Shaping a helical minibinder against MazF

The binder covered a largely hydrophobic surface of the mRNA interferase MazF from Sediminivirga luteola, made up of two helical stretches and the neighboring strands and loops. The starting design, 74 residues long, met it with its first and third helices. Every structure and outcome here reflects a computed view of the interface, not a laboratory measurement.

Target sequence: MATEGRLAPGEIWWAWMGEPEGREQGGRRPVVVISGPTYLRTVDTLVMVAPITTTSRGWLNHTPIEGDTSVAGYAMSEQARTVSRSRLKTRAGRVSPACLAKIRRWVWDFLVE

Starting binder: DEEEEDKEFMKKARSSLKEIIKMLEDVKEGKAKKSDLLKKIEELLDKIKKASPSVKSRLSFALDFLEGLKGYLQ

Structure prediction before any mutation:
């Protein structure tokens, strides 16, 4: 069953990324939901996420995780991608609105400025 | 001035992406045709795929988003 209506922007989920479609390694890793409300309401089987890593190399577009969560690390905006909602397995909190805005800004800044 | 041309392309792509998201809701509400939305998606995909390697690399997120949305609508 899809998780429609249970997903909100900024939520952190442990996701199964074990079916690689390119350069991404598979496996279980935390991700931040970066889709906005319009997308989440209308595209009920998909979601856009940014993976979280503990091994940041100081890149400006790796945003430190801040919010109501015990998950630590950095959201990798350059690796944002669309995945099936069924890959999101266990909810692990939510980033603050300010943190989400920073993550989204880096994703969108690759499109503008 | 490749960098400035790339910036202009990126701004137009961002604007088109916003329009696509808006049209998605309009299609769901019956205010716009799915075929018009698909055409807009395909046009932007084509433009990005024909862009410079630098632009394509920076817009890989957009390519992924558009391909996923195209598949969802079909």
């Amino acid at each position: 069953m899809a998780t429609e209506g249970r997903l909100a922007p900024g939520e952190i989920w442990w996701a199964w990324m074990g079916e690689p479609e390119g350069r991404e390694q598979g496996g279980r890793r935390p991700v931040v939901v970066i889709s906005g409300p319009t997308y989440l309401r209308t595209v009920d089987t998909l979601v856009m996420v940014a993976p979280i890593t503990t091994t940041s190399r100081g890149w400006l577009n790796h945003t430190p995780i801040e919010g109501d969560t015990s998950v630590a690390g950095y959201a990798m905006s350059e690796q944002a991608r669309t995945v099936s909602r069924s890959r999101l397995k266990t909810r692990a909190g939510r980033v603050s609105p300010a943190c989400l805005a920073k993550i989204r800004r880096w994703v969108w800044d690759f499109l503008v400025e | 001035d490749e960098e400035e041309e790339d910036k202009e392309f990126m701004k137009k792509a961002r604007s088109s992406l916003k329009e696509i998201i808006k049209m998605l809701e309009d299609v769901k509400e019956g205010k716009a045709k799915k075929s018009d939305l698909l055409k807009k998606i395909e046009e932007l995909l084509d433009k990005i795929k024909k862009a410079s390697p630098s632009v394509k690399s920076r817009l890989s997120f957009a390519l992924d988003f558009l391909e996923g949305l195209k598949g969802y609508l079909q």

Each variant was compared with its parent sequence, the best design up to that point. Substituted residues belong to the binder, and the residues they touched belong to MazF.

1. The first variant had serine in place of Glu25, tyrosine in place of Phe61 and glutamate in place of Asp64. Glu25 had formed a salt bridge with Arg41, Phe61 had nestled against Met48, Val107 and Leu111, and Asp64 had touched Arg81 and hydrogen-bonded to Thr82. Following these substitutions, the binder was predicted to bind less tightly. No reliable pose emerged, but tyrosine's hydroxyl may have suited the nonpolar patch poorly.

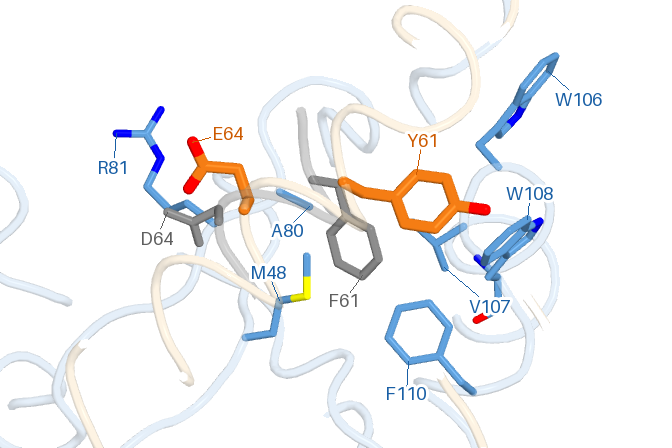
Tyrosine in place of Phe61 and glutamate in place of Asp64 (old side chains gray, new orange), with target Met48, Arg81 and Val107 in blue. Each close-up shows one of several predicted models, with close polar atoms joined by dashes; the discussion ignores those that don't recur across predictions.

2. Next came tyrosine in place of Leu59, glutamine in place of Phe65 and arginine in place of Tyr72. The originals had touched Leu111, Tyr39 and Val43, respectively, with Tyr72 also hydrogen-bonding to Asp44 and the Thr42 backbone. In summary, the prediction was a setback. The binder's placement was uncertain, so disruption of Tyr72's bonds was only a possible cause.

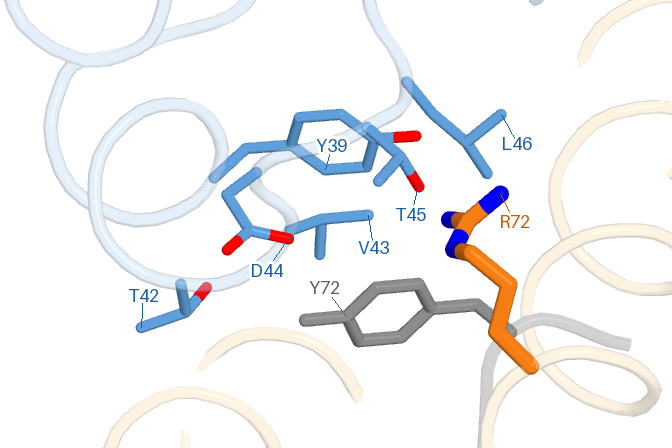
Arginine in place of Tyr72, overlaid on the parent's pose near target Thr42, Val43 and Asp44.

3. This variant carried tyrosine in place of Arg14, lysine in place of Glu25 and alanine in place of Gly71. Arg14 had rested on Trp108 and Glu25 had paired with Arg41, while Gly71 lacked a steady partner. The substitutions were expected to weaken the complex. New contacts could not be assigned, though lysine might have repelled target Arg41.

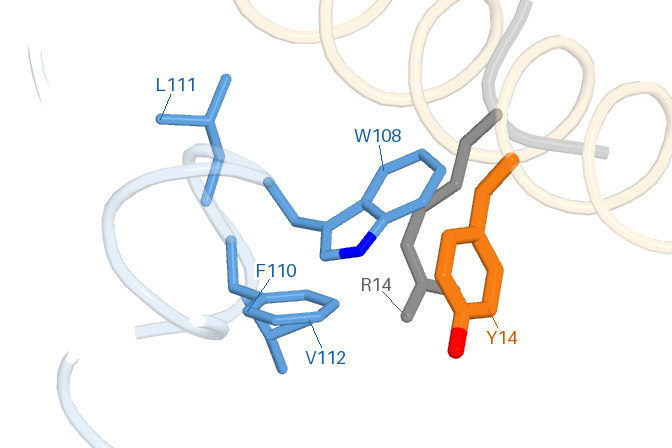
Tyrosine in place of Arg14, near target Trp108 and Leu111.

4. The third helix received isoleucine in place of both Gly68 and Leu69, and phenylalanine in place of Tyr72. The first two had grazed Leu46 and Val43, respectively, and Tyr72 had bonded to Thr42 and Asp44. The variant behaved as a compromised binder in the prediction, without a trustworthy pose. Phenylalanine lacks tyrosine's hydrogen-bonding hydroxyl, a plausible contributor.

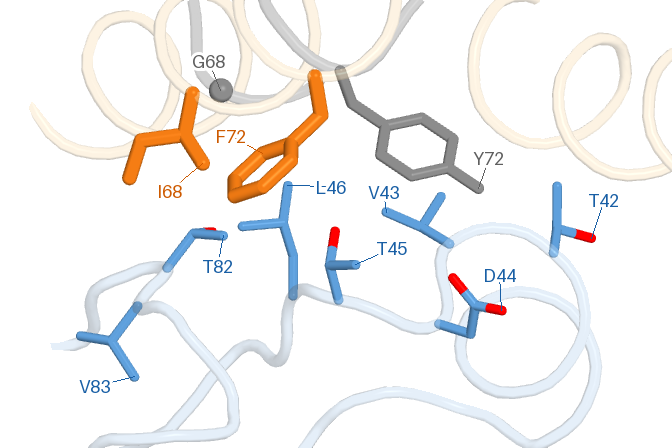
Phenylalanine in place of Tyr72 and isoleucine in place of Gly68, near target Asp44 and Leu46.

5. The starting design, still the parent sequence, took leucine in place of Ile21, valine in place of Glu25 and glycine in place of Phe65. Their partners had been Thr38, Arg41 and Tyr39, respectively. The computed outcome for binding was a large improvement, and all three were carried forward. Leu21 lay against both Thr38 and Tyr39, Val25 brushed Thr38 and Thr42, and Gly65 grazed Thr82. The salt bridge disappeared, as did one hydrogen bond from binder Asp64 to Thr82. Removing the bulky phenylalanine may have let leucine reach Tyr39, although no substitution was tested alone.

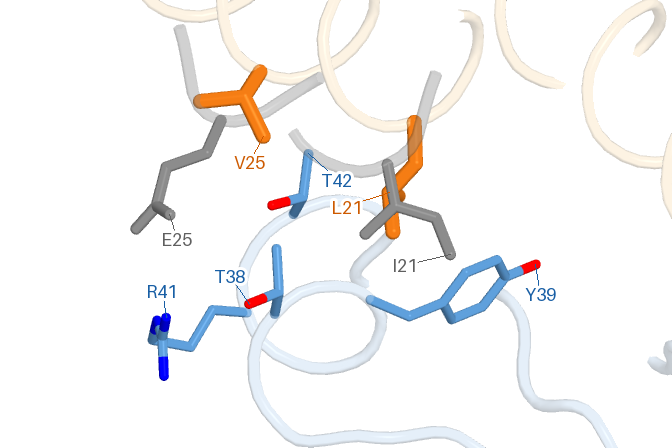
Leucine in place of Ile21 and valine in place of Glu25, near target Thr38, Tyr39, Arg41 and Thr42.

6. The new parent received alanine in place of Leu24, methionine in place of Lys28 and phenylalanine in place of Leu69. Together, the old residues had covered Thr42 and Val43. After these substitutions, the binder was predicted to hold MazF far less tightly. Its pose was unresolved; shrinking one leucine and enlarging the other perhaps spoiled the fit around Val43.

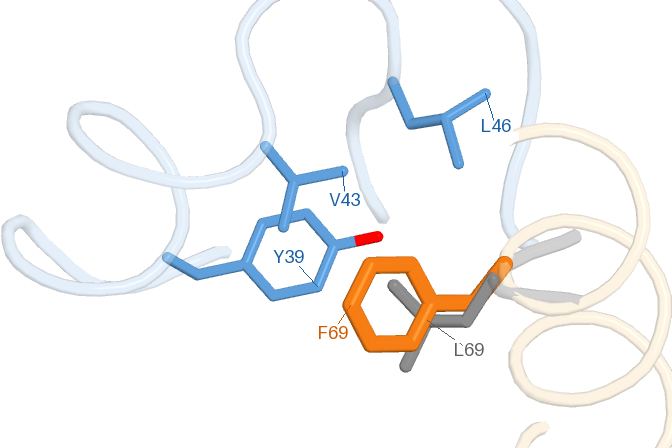
Phenylalanine in place of Leu69, overlaid on the parent's pose near target Tyr39, Val43 and Leu46.

7. This variant had methionine in place of Leu21, proline in place of Arg58 and asparagine in place of Asp64. Leu21 had touched Thr38 and Tyr39, Arg58 had met Phe110 and bonded to the Trp106 backbone, and Asp64 had bonded to the Thr82 backbone. The modelled result was a major setback. Met21 retained only Tyr39, Pro58 merely skimmed Phe110 and Leu111, and Asn64 kept the backbone bond. Besides forfeiting arginine's hydrogen bond, proline may have distorted the third helix.

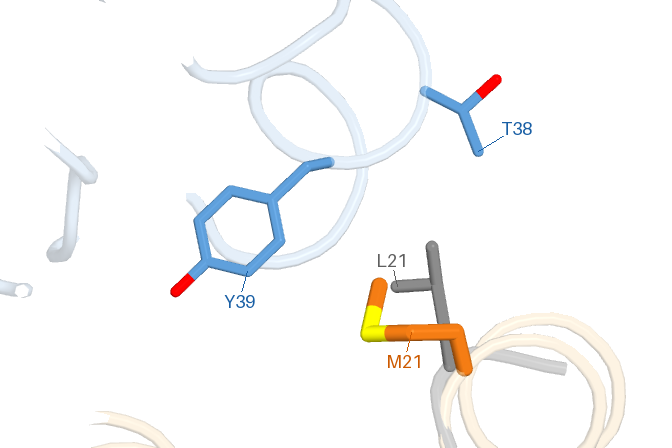
Methionine in place of Leu21, near target Thr38 and Tyr39.

8. Phenylalanine went in place of Val25, alanine in place of Phe61 and glutamate in place of Tyr72. Val25 had brushed Thr38 and Thr42, Phe61 had pressed against Met48, Val107 and Phe110, and Tyr72 had spanned Thr42 through Leu46. These substitutions were expected to weaken the complex greatly. No dependable pose remained, probably because two well-connected aromatic rings were lost together.

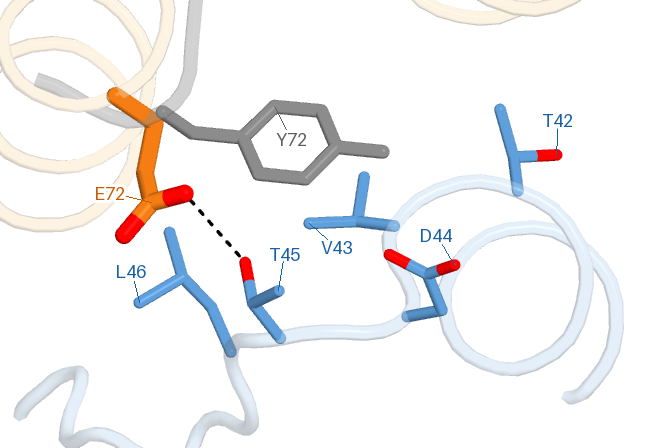
Glutamate in place of Tyr72, near target Thr42 through Leu46.

9. Next came arginine in place of Lys11, isoleucine in place of Arg14 and asparagine in place of Asp64. Lys11 had grazed Glu113, Arg14 had leaned on Leu111, and Asp64 had bonded to the Thr82 backbone. As modelled, the variant was a severely compromised binder. Arg11 had no steady partner, Ile14 kept Leu111, and Asn64 kept the bond while adding Arg81. Binder Lys28 gained a bond to the Thr42 backbone. These contacts did not explain the decline.

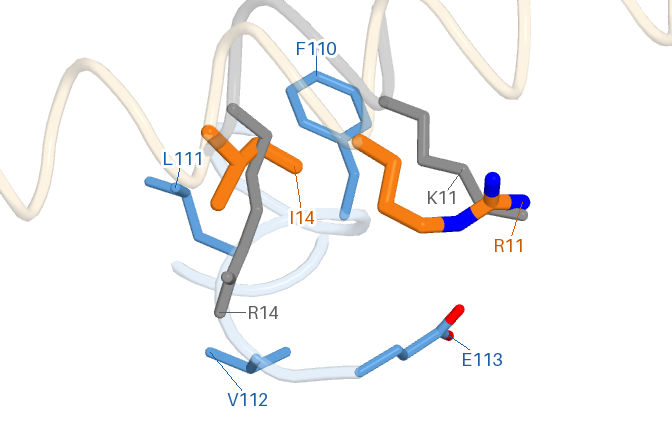
Isoleucine in place of Arg14 and arginine in place of Lys11, near target Leu111 and Glu113.

10. The binder took tyrosine in place of Ser54, glutamine in place of Asp64 and methionine in place of Gly68. Ser54 had made no lasting contact, Asp64 had bonded to the Thr82 backbone, and Gly68 had scarcely reached Leu46. The predicted outcome for binding was an improvement, making this the parent sequence. Tyr54 stayed unengaged, Gln64 kept the bond and packed against Arg81 and Thr82, and Met68 covered Leu46 and Thr82. The longer side chains at 64 and 68 probably filled space over the target's strands.

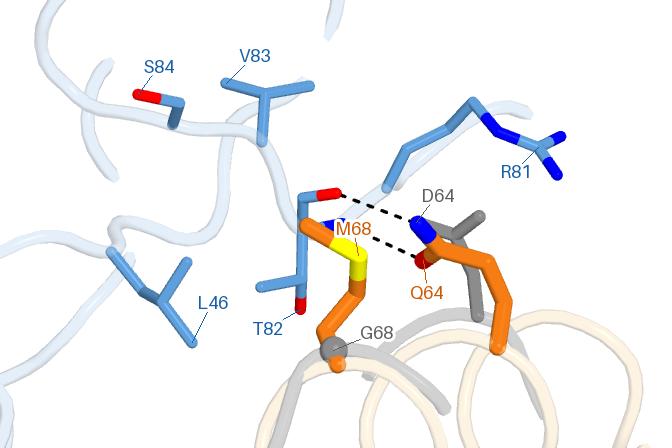
Glutamine in place of Asp64 and methionine in place of Gly68, near target Leu46, Arg81 and Thr82.

11. This variant had isoleucine in place of Arg14 and phenylalanine in place of both Leu17 and Leu59. Arg14 had lain against Trp108 and bonded to its backbone, Leu17 had skimmed Trp108 and Leu111, and Leu59 had lacked steady contact. With these substitutions, the binder was predicted to bind much less tightly. Ile14 touched Trp108 and Leu111, Phe59 reached Leu111, and Phe17 found no stable partner. Binder Lys28 again bonded to Thr42, but losing arginine's hydrogen bond may have outweighed such gains.

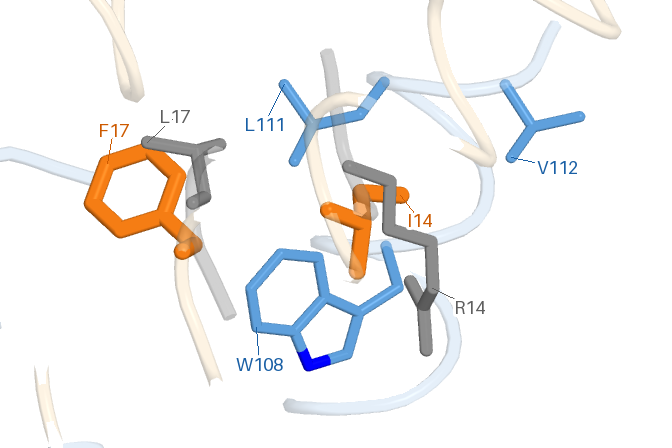
Isoleucine in place of Arg14 and phenylalanine in place of Leu17, near target Trp108 and Leu111.

12. Tryptophan went in place of Gln64, threonine in place of Gly65 and serine in place of Tyr72. Gln64 had engaged Arg81 and Thr82, Gly65 had grazed Thr82, and Tyr72 had held Thr42, Val43, Asp44 and Leu46. The prediction amounted to a severe setback, with no clear pose. Crowding near Thr82 and the missing tyrosine ring were both plausible causes.

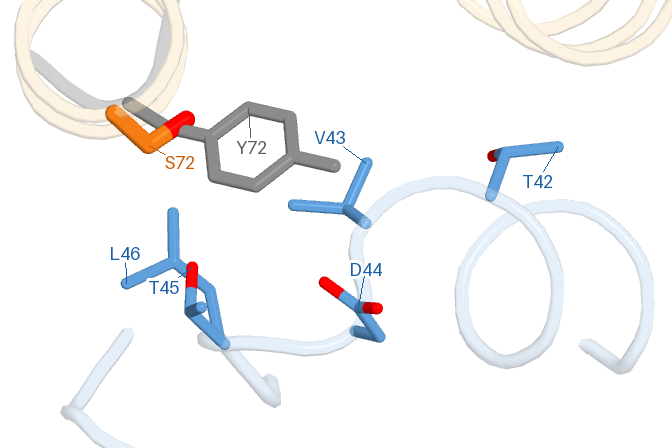
Serine in place of Tyr72, near target Thr42 through Leu46.

13. Next came serine in place of both Asp1 and Ala51, in loops, and methionine in place of Lys40, in the second helix. None had touched MazF consistently. The substitutions were expected to strengthen the complex and were carried forward. The new residues made no steady contacts either, although binder Lys28 gained a bond to the Thr42 backbone. That bond had also appeared in poorer variants, so the contacts left the gain unexplained.

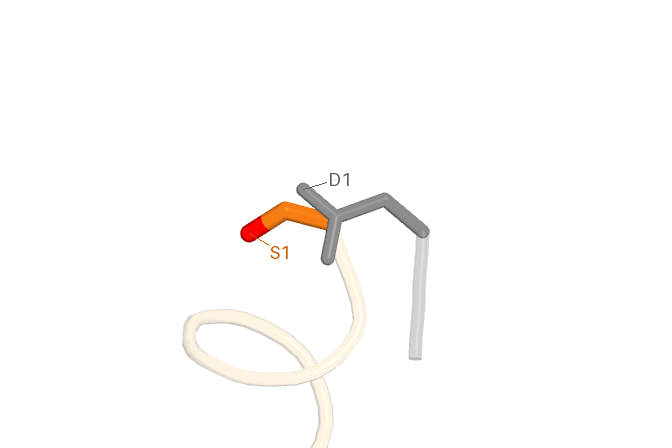
Serine in place of Asp1, with no target residue close enough to draw.

14. The first helix received isoleucine in place of Met10 and aspartate in place of both Lys11 and Leu24. Met10 had rested on Leu111, Lys11 had brushed Leu111 and Val112, and Leu24 had covered Thr42 and Val43. The variant behaved as a badly compromised binder in the prediction. Its placement was unreliable, but burying a charge against Val43 would probably be costly.

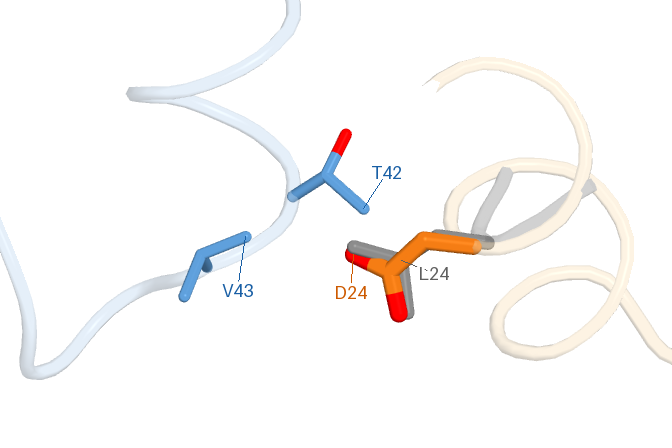
Aspartate in place of Leu24, overlaid on the parent's pose near target Thr42 and Val43.

15. The binder took phenylalanine in place of Leu17, isoleucine in place of Leu21 and glutamate in place of Gln64. Leu17 had skimmed Trp108 and Leu111, Leu21 had touched Thr38 and Tyr39, and Gln64 had engaged Arg81 and Thr82. The computed outcome for binding was a steep decline. Phe17 met Trp108 and Phe110, Ile21 kept both partners, and Glu64 formed a salt bridge with Arg81 but lost the Thr82 bond. Binder Arg14 also left Leu111, and binder Tyr72 left Leu46, suggesting a poorer overall fit.

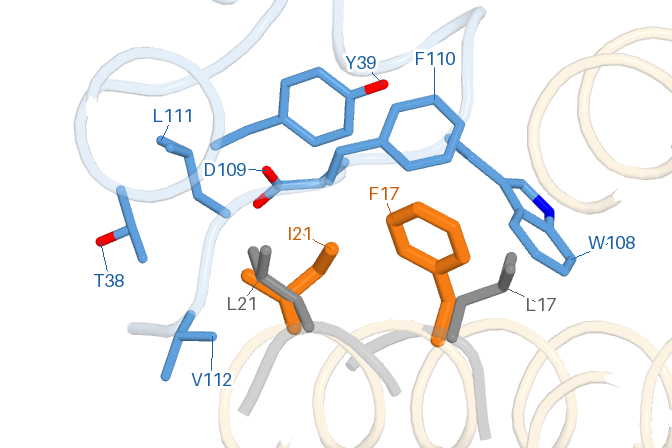
Isoleucine in place of Leu21 and phenylalanine in place of Leu17, near target Thr38, Tyr39, Trp108 and Phe110.

16. This variant carried tyrosine in place of Lys7, histidine in place of Leu24 and tryptophan in place of Leu59. Lys7 had grazed Val112 and Glu113, Leu24 had covered Thr42 and Val43, and Leu59 had touched Leu111. Following these substitutions, far looser binding was predicted. No convincing pose emerged; the rings may have fitted poorly where leucines had sat.

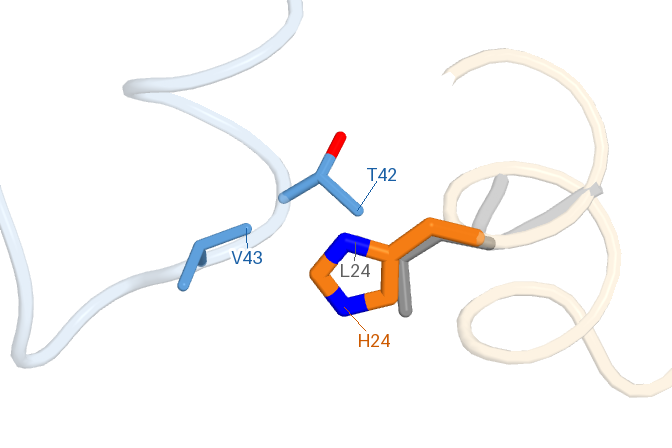
Histidine in place of Leu24, overlaid on the parent's pose near target Thr42 and Val43.

The best design was variant 13, which also inherited the substitutions of variants 5 and 10. It had a confidently modelled interface and was predicted to bind far better than the starting design.

Final binder: SEEEEDKEFMKKARSSLKEILKMLVDVKEGKAKKSDLLKMIEELLDKIKKSSPYVKSRLSFALQGLEMLKGYLQ

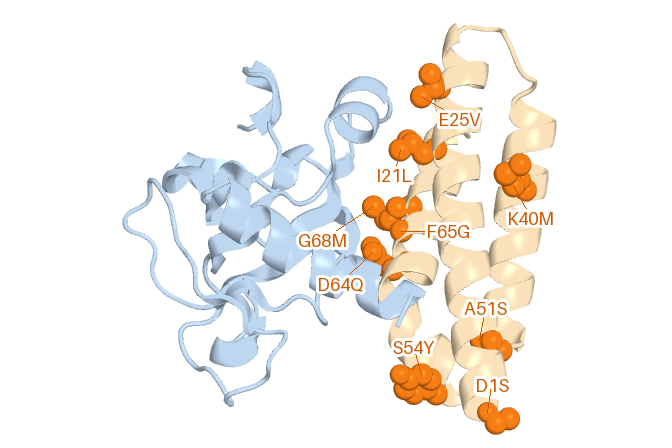
The final complex, with MazF pale blue, the binder pale orange and side chains differing from the start as orange spheres.

Because substitutions came in groups, individual preferences remain inferences. On the binder's first helix, the predictions favored leucines at 21 and 24 over target Thr38, Tyr39, Thr42 and Val43, with Lys28 bonding to the Thr42 backbone. Binder Met10, Arg14, Arg58 and Leu59 supplied long or nonpolar side chains for the target's Trp108 to Val112 stretch.

Along the third helix, they favored Phe61 on the hydrophobic patch around target Met48, neutral Gln64 bonding to the Thr82 backbone, tiny Gly65, nonpolar Met68 and Leu69 against Leu46 and Val43, and Tyr72 offering both a ring and hydrogen bonds. They disfavored variants that replaced binder Leu24, Phe61, Tyr72 or Arg14, or that introduced proline at 58 or glutamate at 64.